The binder, a nanobody, covers a largely helical patch on Cps7J from Streptococcus suis. Leucines and phenylalanines mix with serines on this surface, alongside acidic side chains and backbone groups open to hydrogen bonding. Every structure and binding outcome described here comes from a computer prediction, not a measurement.

Target sequence: MNIEFFGPPGTGKTYITEKLTGISRQEQKDNSHKKSIRLLKKFSKYSPPSLFYRYKIKKVLSGKVLHYHYHDTSLEEMIDSIVLVATSYRLNLRPDGILDEGLVQRVVSMGINFQLSKNIILGLIELFSLPLSDVKVVFISMDKSKILRSIQERGRKESKMDYFEDDKLTNFVEQYIEVCQFIAESFHFETITRSDFSKFIEENKRK

Starting nanobody: QVQLQESGGGLVQAGGSLRLSCAASGNTDSIDYMGWYRQAPGKEREFVAAINWEGSTKYADSVKGRFTISRDNAKNTVYLQMNSLKPEDTAVYYCASQLGRYWGQGTQVTVSS

Predicted starting complex, target first:
């Protein structure tokens, strides 16, 4: 069964994904050079369904201003990454080398960065219902204070979020939690916390 | 704001066929996805088949070649033609729209050996 996690930064998505798949980051990186991945990237850029998804996303973002950014990532790079993952899901090609984050996560992150309303973000996720149809989507819920502490303890200089003033960071995290909760409730996605990880891993390990 | 109604379930012998229907009513202008899921006793609900309004389809491996999903947009209805039925296909079949935001009540399919 295909599983995807989503939630605010610092909730442990990468950790539980690696534990469930047994695939290290290095193995994932090595797999990214396969011919099938190169073909998937080409198909995700030029196929008629991919062109449709790109059009719909651009239409939603028309006239919008990027308010938050995680990295110096262009709008086209955001769209490319979303459409690549959607194409992978649609074709049942879940190669280990291309999926650092899932489709729901990428759409939510983009929506928050552009300050889209939660209903608009919901509609964007609905656009991808067919790619997501056989994917088990799991929300990782975590208290605001623990998320803020996790981000501050990283102390990294790698994203603009790491330089946010305390008020801006708090507002960002609050918005992220609210949107993720709304999405999980609307689609009836399973919700787990970090205390559930060991049990969830044992129940879902190795397919 | 969307209501889904399944029909066409029943009892059938192994090797037989059934056709399930899912009719959508209410605010159907926003629906671009319809899917079938099933749940056998004591098991988790699993994906069966889905179709979007463009006619693109997706099938679980366990039903490929035996089940066919189709859509009548004029009637806002989706069909699941189930051929070569096996006892393992026994389950309650649920219709879902918009990635499971809306669900029908389910229809029982029982395949006897």
């Amino acid at each position: 069964m295909n599983i995807e996690f989503f939630g605010p930064p610092g909730t442990g998505k990468t950790y539980i994904t690696e534990k469930l798949t047994g695939i290290s980051r290095q193995e994932q990186k090595d797999n990214s050079h396969k011919k099938s991945i190169r073909l998937l990237k080409k198909f995700s850029k030029y196929s008629p369904p991919s062109l449709f998804y790109r059009y719909k996303i651009k239409k939603v973002l028309s006239g919008k201003v990027l308010h938050y950014h995680y990295h110096d990532t262009s709008l086209e790079e955001m769209i490319d990454s979303i459409v690549l993952v959607a194409t992978s899901y649609r074709l049942n090609l879940r190669p280990d080398g291309i999926l650092d984050e899932g489709l729901v996560q990428r759409v939510v992150s983009m929506g928050i960065n552009f300050q889209l309303s939660k209903n608009i973000i919901l509609g964007l996720i609905e656009l991808f219902s067919l790619p997501l149809s056989d994917v088990k989507v799991v929300f990782i819920s975590m208290d605001k204070s623990k998320i803020l502490r996790s981000i501050q303890e990283r102390g990294r200089k790698e994203s603009k979020m790491d330089y946010f003033e305390d008020d801006k960071l708090t507002n960002f995290v609050e918005q992220y939690i609210e949107v993720c909760q709304f999405i999980a409730e609307s689609f009836h996605f399973e919700t787990i916390t970090r205390s559930d990880f060991s049990k969830f891993i044992e129940e879902n390990k190795r397919k | 704001q969307v209501q889904l109604q399944e029909s066409g379930g029943g009892l059938v012998q192994a090797g037989g066929s059934l056709r399930l229907s899912c009719a959508a009513s209410g605010n159907t202008d926003s629906i671009d996805y319809m899917g079938w899921y099933r749940q056998a006793p004591g098991k988790e609900r699993e994906f069966v088949a889905a179709i979007n309004w463009e006619g693109s389809t997706k099938y679980a491996d366990s039903v490929k070649g035996r089940f066919t999903i189709s859509r009548d947009n004029a009637k806002n209805t989706v069909y699941l033609q189930m051929n070569s039925l096996k006892p393992e296909d026994t389950a309650v079949y649920y219709c879902a729209s918009q990635l499971g935001r809306y669900w029908g009540q389910g229809t029982q399919v029982t395949v006897s050996s």

Residues are numbered sequentially along each chain, not by an antibody convention. Each mutant is made from and compared with the running best, initially the starting nanobody.

## Mutant 1: position 101

The change is arginine 101 to leucine, in the binder's CDR3 loop. The arginine lies against the target's Leu122 and Phe187 and forms a salt bridge with its Glu126. The result is a large predicted loss, with no reliable bound arrangement. Leucine keeps hydrocarbon bulk, which suggests that arginine's charge or reach matters here.

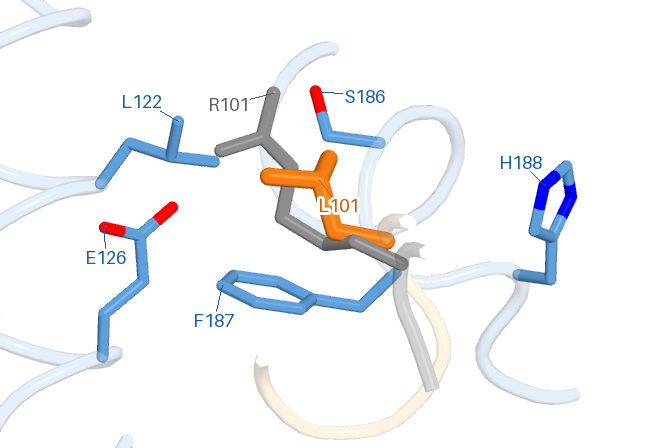
Arginine 101 to leucine, with the old side chain in gray, the new one in orange, and target residues including Leu122, Glu126 and Phe187 in blue. Only one of the repeated predictions is pictured each time, with dashes for its possible hydrogen bonds; only those that persist from model to model count as bonds in the text.

## Mutant 2: position 57

In CDR2, changing threonine 57 to aspartate replaces a residue that only grazes the target's Leu130. This mutant ranks worse. The aspartate is just as peripheral, while the binder's Arg101 gains contact with the target's Ser186. These contacts do not explain the loss.

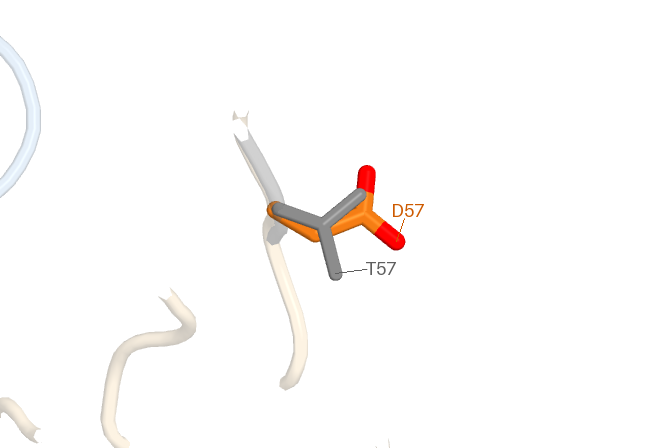
Threonine 57 to aspartate, with no target residue near enough to draw.

## Mutant 3: position 50

The change of alanine 50 to serine adds a hydroxyl to a CDR2 residue that brushes the target's Leu130 and Ser133. It is computed to be strongly unfavorable, and the binder cannot be placed with confidence. The hydroxyl may lack a partner in a confined space, though the light contacts alone do not account for so large an effect.

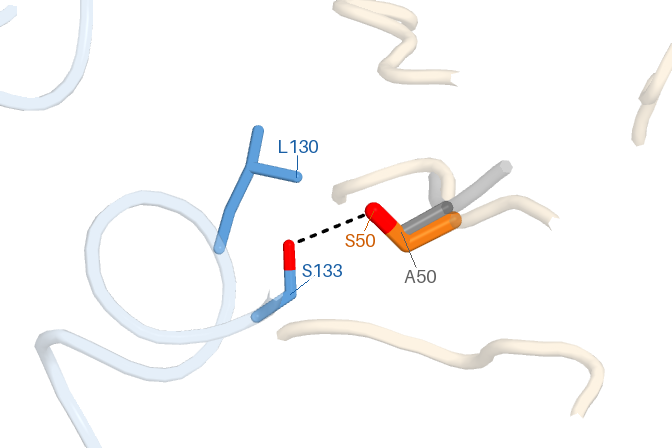
Alanine 50 to serine, beside the target's Leu130 and Ser133.

## Mutant 4: positions 58 and 100

This mutant combines lysine 58 to arginine in CDR2 with glycine 100 to aspartate in CDR3. The lysine hydrogen bonds to the target's backbone at Tyr89 and Pro131, rests against its Leu130 and forms a salt bridge with its Asp134. The glycine skims the target's Phe187 and His188.

The pair ranks far worse and yields no dependable complex. Arginine's broad tip may not fit where lysine's does, or aspartate may suit its surroundings poorly. Neither change is tried alone, so the cause stays open.

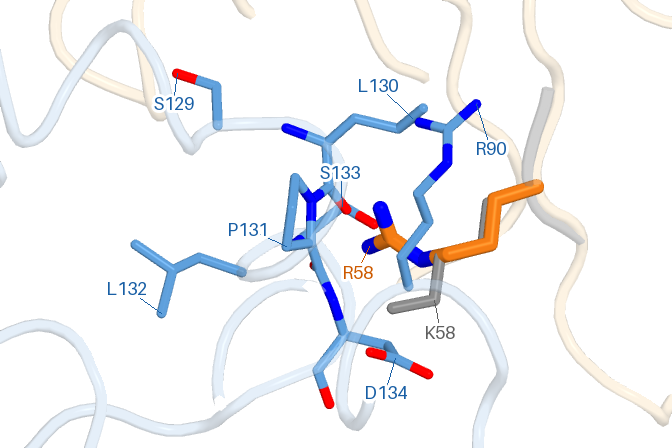
Lysine 58 to arginine, overlaid on the earlier design's pose, near target residues including Leu130, Pro131 and Asp134.

## Mutant 5: positions 58 and 101

Here lysine 58 to methionine accompanies arginine 101 to serine. The original residues form salt bridges with the target's Asp134 and Glu126, respectively. A large predicted loss follows, and the binder's placement becomes uncertain. Removing positive partners for these acidic residues is a plausible cause, although the share of each change is unknown.

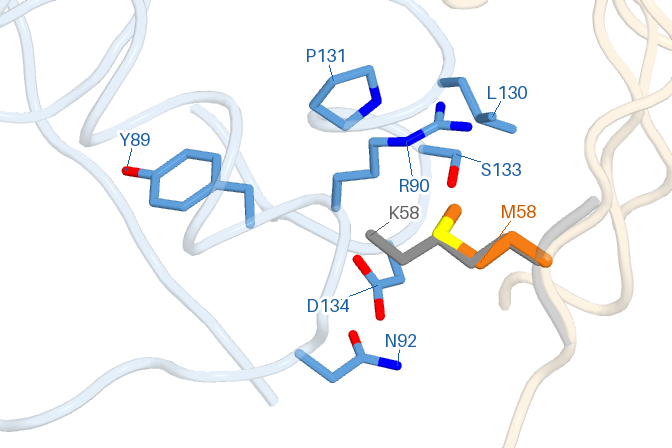
Lysine 58 to methionine, overlaid on the earlier design's pose, near target residues including Tyr89, Pro131 and Asp134.

## Mutant 6: position 54

Changing glutamate 54 to aspartate shortens a CDR2 side chain that has no consistent contact with the target. The mutant ranks better and becomes the running best. Asp54 also lacks a stable partner, but the binder's framework residue Glu44 gains a salt bridge with the target's Lys136. A small shift in how the nanobody sits may be responsible, since nothing at position 54 directly explains the gain.

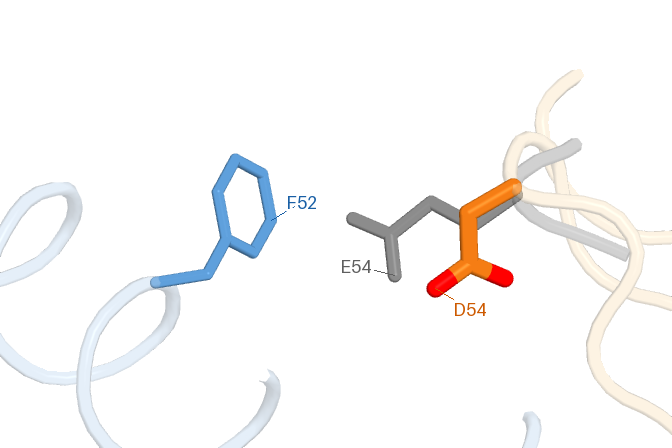
Glutamate 54 to aspartate, shown with the target's Phe52.

## Mutant 7: position 52

The change is asparagine 52 to lysine, in CDR2, where the asparagine rests against the target's Leu130. It is computed to be highly unfavorable, and no convincing bound structure emerges. A long, charged side chain probably fits poorly where a compact, neutral one meets leucine.

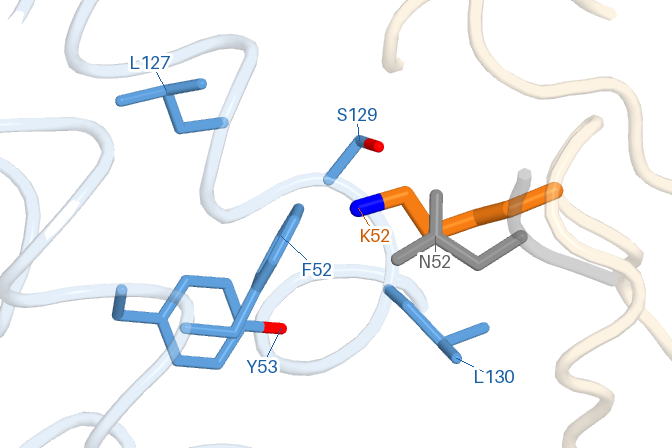
Asparagine 52 to lysine, among target residues including Phe52, Tyr53 and Leu130.

## Mutant 8: position 33

In CDR1, tyrosine 33 to glutamate replaces a ring that lies across the target's Ser129, Leu130 and Ser133. The outcome is a predicted loss. Glutamate keeps contact with Ser129 but gives up the others. The broad ring likely covers this helical surface better than a flexible acid that prefers water.

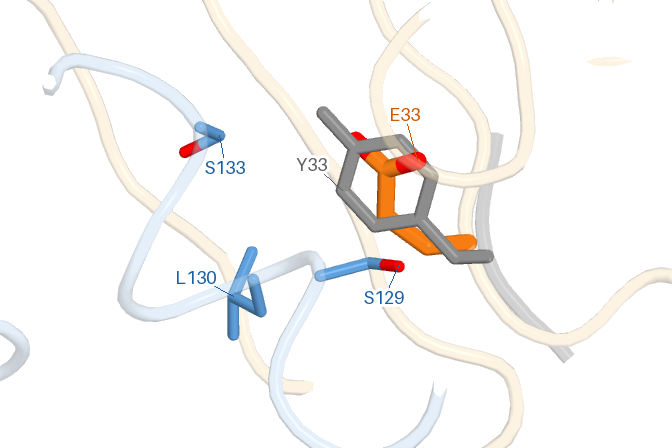
Tyrosine 33 to glutamate, with the target's Ser129, Leu130 and Ser133.

## Mutant 9: positions 33 and 101

Tyrosine 33 to glutamate now comes together with arginine 101 to leucine. The tyrosine covers the target's Ser129, Leu130 and Ser133, and the arginine engages its Leu122, Glu126 and Phe187. The combination ranks far worse, with no trustworthy placement. Each change is also a predicted loss alone, and there is no sign that one compensates for the other.

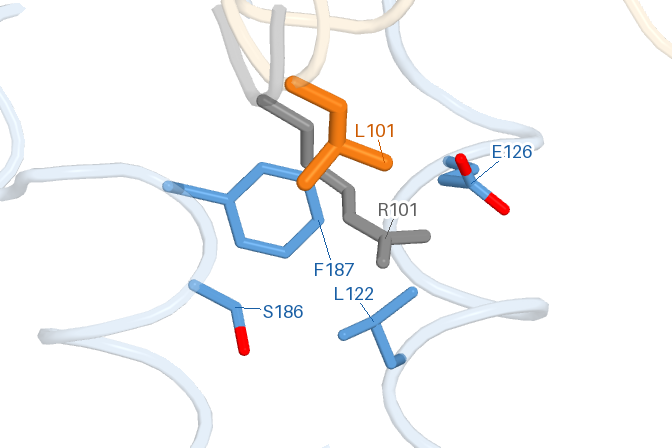
Arginine 101 to leucine, with the target's Leu122, Glu126, Ser186 and Phe187.

## Mutant 10: positions 56 and 101

This mutant pairs serine 56 to aspartate, at a CDR2 position just reaching the target's Leu130, with arginine 101 to valine, at the salt bridge to the target's Glu126. The predicted loss is large, and the bound arrangement is unresolved. Valine lacks arginine's length and charge, which could be explanation enough, but the aspartate's effect cannot be separated out.

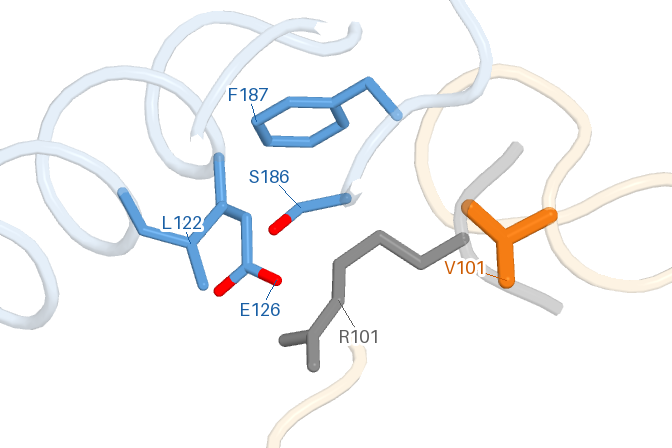
Arginine 101 to valine, with the target's Leu122, Glu126, Ser186 and Phe187.

## Mutant 11: position 56

Changing serine 56 to tryptophan puts a large ring system where the binder makes only glancing contact with the target's Leu130. This is computed to be unfavorable. Tryptophan reaches the target's Pro49, but the binder's Lys58 loses its close packing against the target's Asp134. The added bulk may disturb its neighbors, so a new contact has to be weighed against what shifts around it.

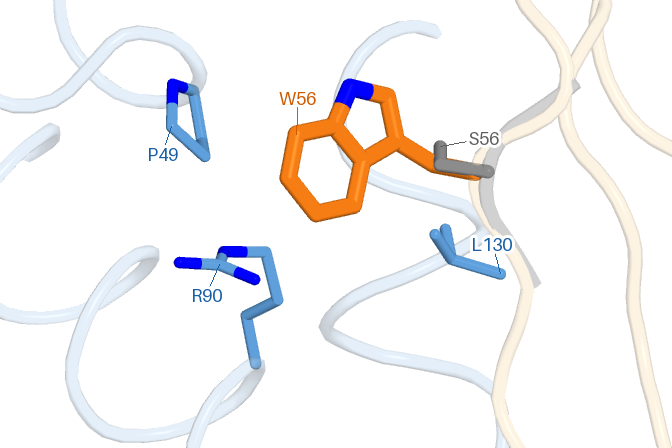
Serine 56 to tryptophan, with the target's Pro49, Arg90 and Leu130.

## Mutant 12: position 101

The change of arginine 101 to threonine puts a small polar residue in place of one that spans the target's Leu122, Glu126 and Phe187. The mutant ranks far worse. Threonine only brushes the target's Glu126, Ser186 and Phe187, and the salt bridge is gone. Together with the leucine result, this suggests that the position needs a long, positively charged side chain.

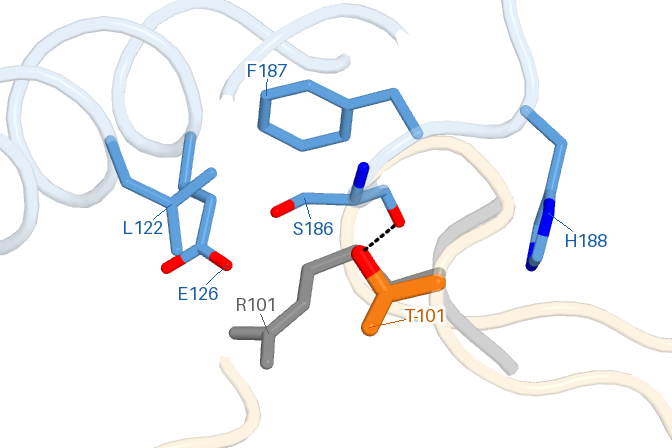
Arginine 101 to threonine, near target residues including Glu126, Ser186 and Phe187.

## Mutant 13: position 98

In CDR3, glutamine 98 to tyrosine alters a residue lying against the target's Glu126. It brings a large predicted loss. Tyrosine still touches Glu126, but the salt bridge between the binder's Glu44 and the target's Lys136 disappears. The ring offers no opposite charge to the glutamate, and its bulk may shift the nanobody.

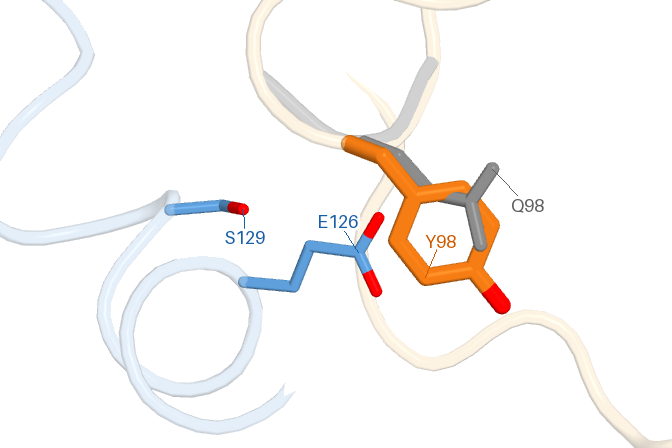
Glutamine 98 to tyrosine, beside the target's Glu126 and Ser129.

## Mutant 14: position 58

The change is lysine 58 to serine. The lysine bonds to the target's backbone at Tyr89 and Pro131, touches its Leu130 and pairs with its Asp134. This mutant is computed to be strongly unfavorable, and no reliable complex is found. Serine is uncharged and presumably too short to maintain that network.

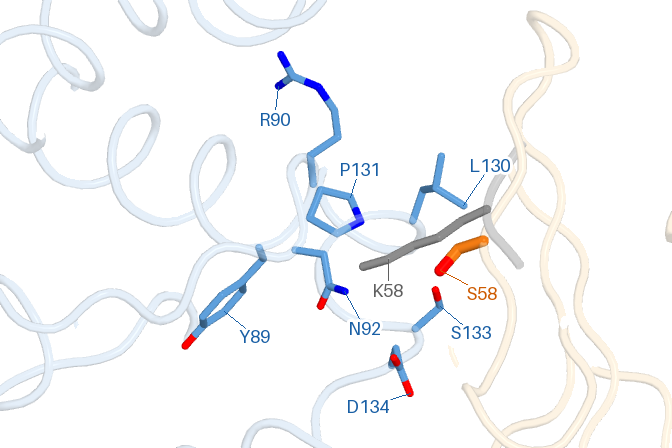
Lysine 58 to serine, among target residues including Tyr89, Leu130, Pro131 and Asp134.

## Mutant 15: positions 53 and 98

Tryptophan 53 to aspartate in CDR2 is combined with glutamine 98 to lysine in CDR3. The tryptophan leans on the target's Phe52, and the glutamine on its Glu126. The result is a predicted gain, and both changes join Asp54 in the running best.

Lys98 keeps the contact with Glu126 and adds a salt bridge to it. Asp53 has no lasting target contact, and the binder's Lys58 no longer packs against the target's Asp134, though their salt bridge remains. The new charge pair plausibly outweighs the lost packing, but neither change can be credited alone.

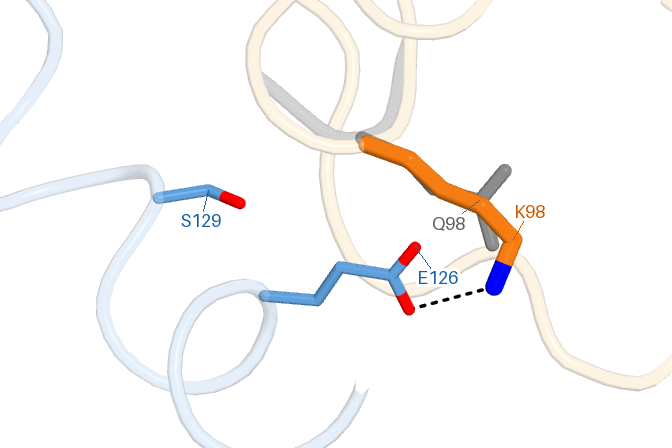
Glutamine 98 to lysine, beside the target's Glu126 and Ser129.

## Mutant 16: position 100

Changing glycine 100 to arginine adds a long side chain where CDR3 only skims the target's Phe187 and His188. The mutant ranks better and becomes the running best. Arginine hydrogen bonds to the target's backbone at Leu132, Ser133 and Val135. Carbonyl oxygens near the end of a helix often lack partners, and arginine's tip is likely well suited to satisfy them.

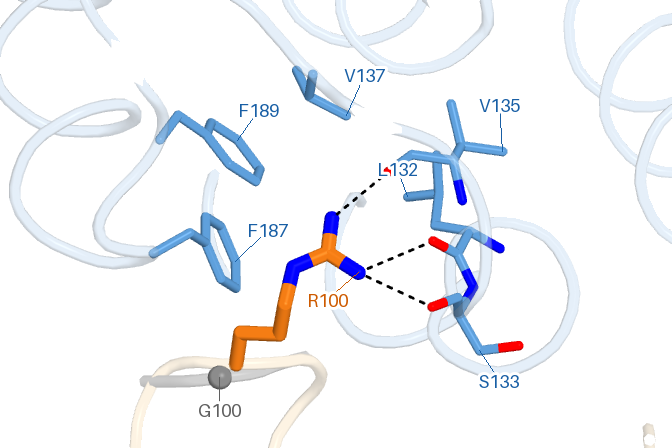
Glycine 100 to arginine, among target residues including Leu132, Ser133 and Val135.

## The resulting design

Mutant 16 is the overall best, carrying tryptophan 53 to aspartate, glutamate 54 to aspartate, glutamine 98 to lysine and glycine 100 to arginine. It ranks far better than the starting nanobody, and its interface is predicted with confidence.

Final sequence: QVQLQESGGGLVQAGGSLRLSCAASGNTDSIDYMGWYRQAPGKEREFVAAINDDGSTKYADSVKGRFTISRDNAKNTVYLQMNSLKPEDTAVYYCASKLRRYWGQGTQVTVSS

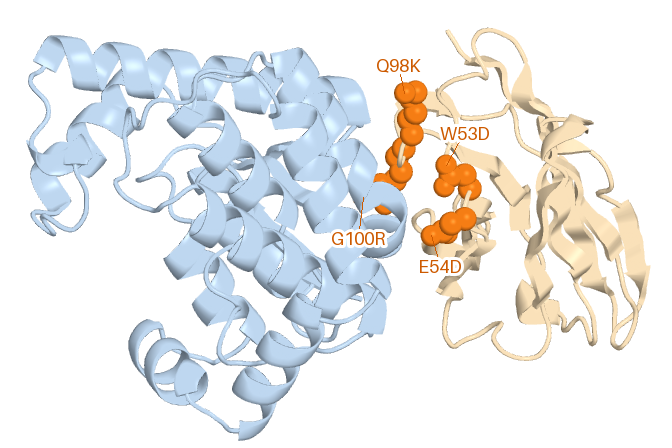
The whole final complex, with the target in pale blue, the binder in pale orange and the side chains that differ from the start as orange spheres.

Against this target, the predictions favor long, positively charged side chains at particular sites. The binder's Lys98 and Arg101 pair with the target's Glu126, Lys58 engages the target's Asp134 and nearby backbone, and Arg100 bonds to backbone at the helix end. In the framework, Glu44 pairs with the target's Lys136.

Along the target's surface from Ser129 to Ser133, the predictions favor keeping the binder's neutral residues: aromatic Tyr33, small Ala50 and compact Asn52. The binder's Leu99 meets the target's Leu132, Phe187 and Phe189, while its Tyr37 and Phe47 engage the target's Ser133, though no mutant tests these positions.

The predictions argue most strongly against shortening and neutralizing the binder's Lys58 or Arg101, and against serine at its position 50, lysine at 52 or tyrosine at 98. They also disfavor glutamate at 33, tryptophan at 56 and aspartate at 57. Added positive charge is favored where an acidic side chain or an available backbone oxygen lies within reach.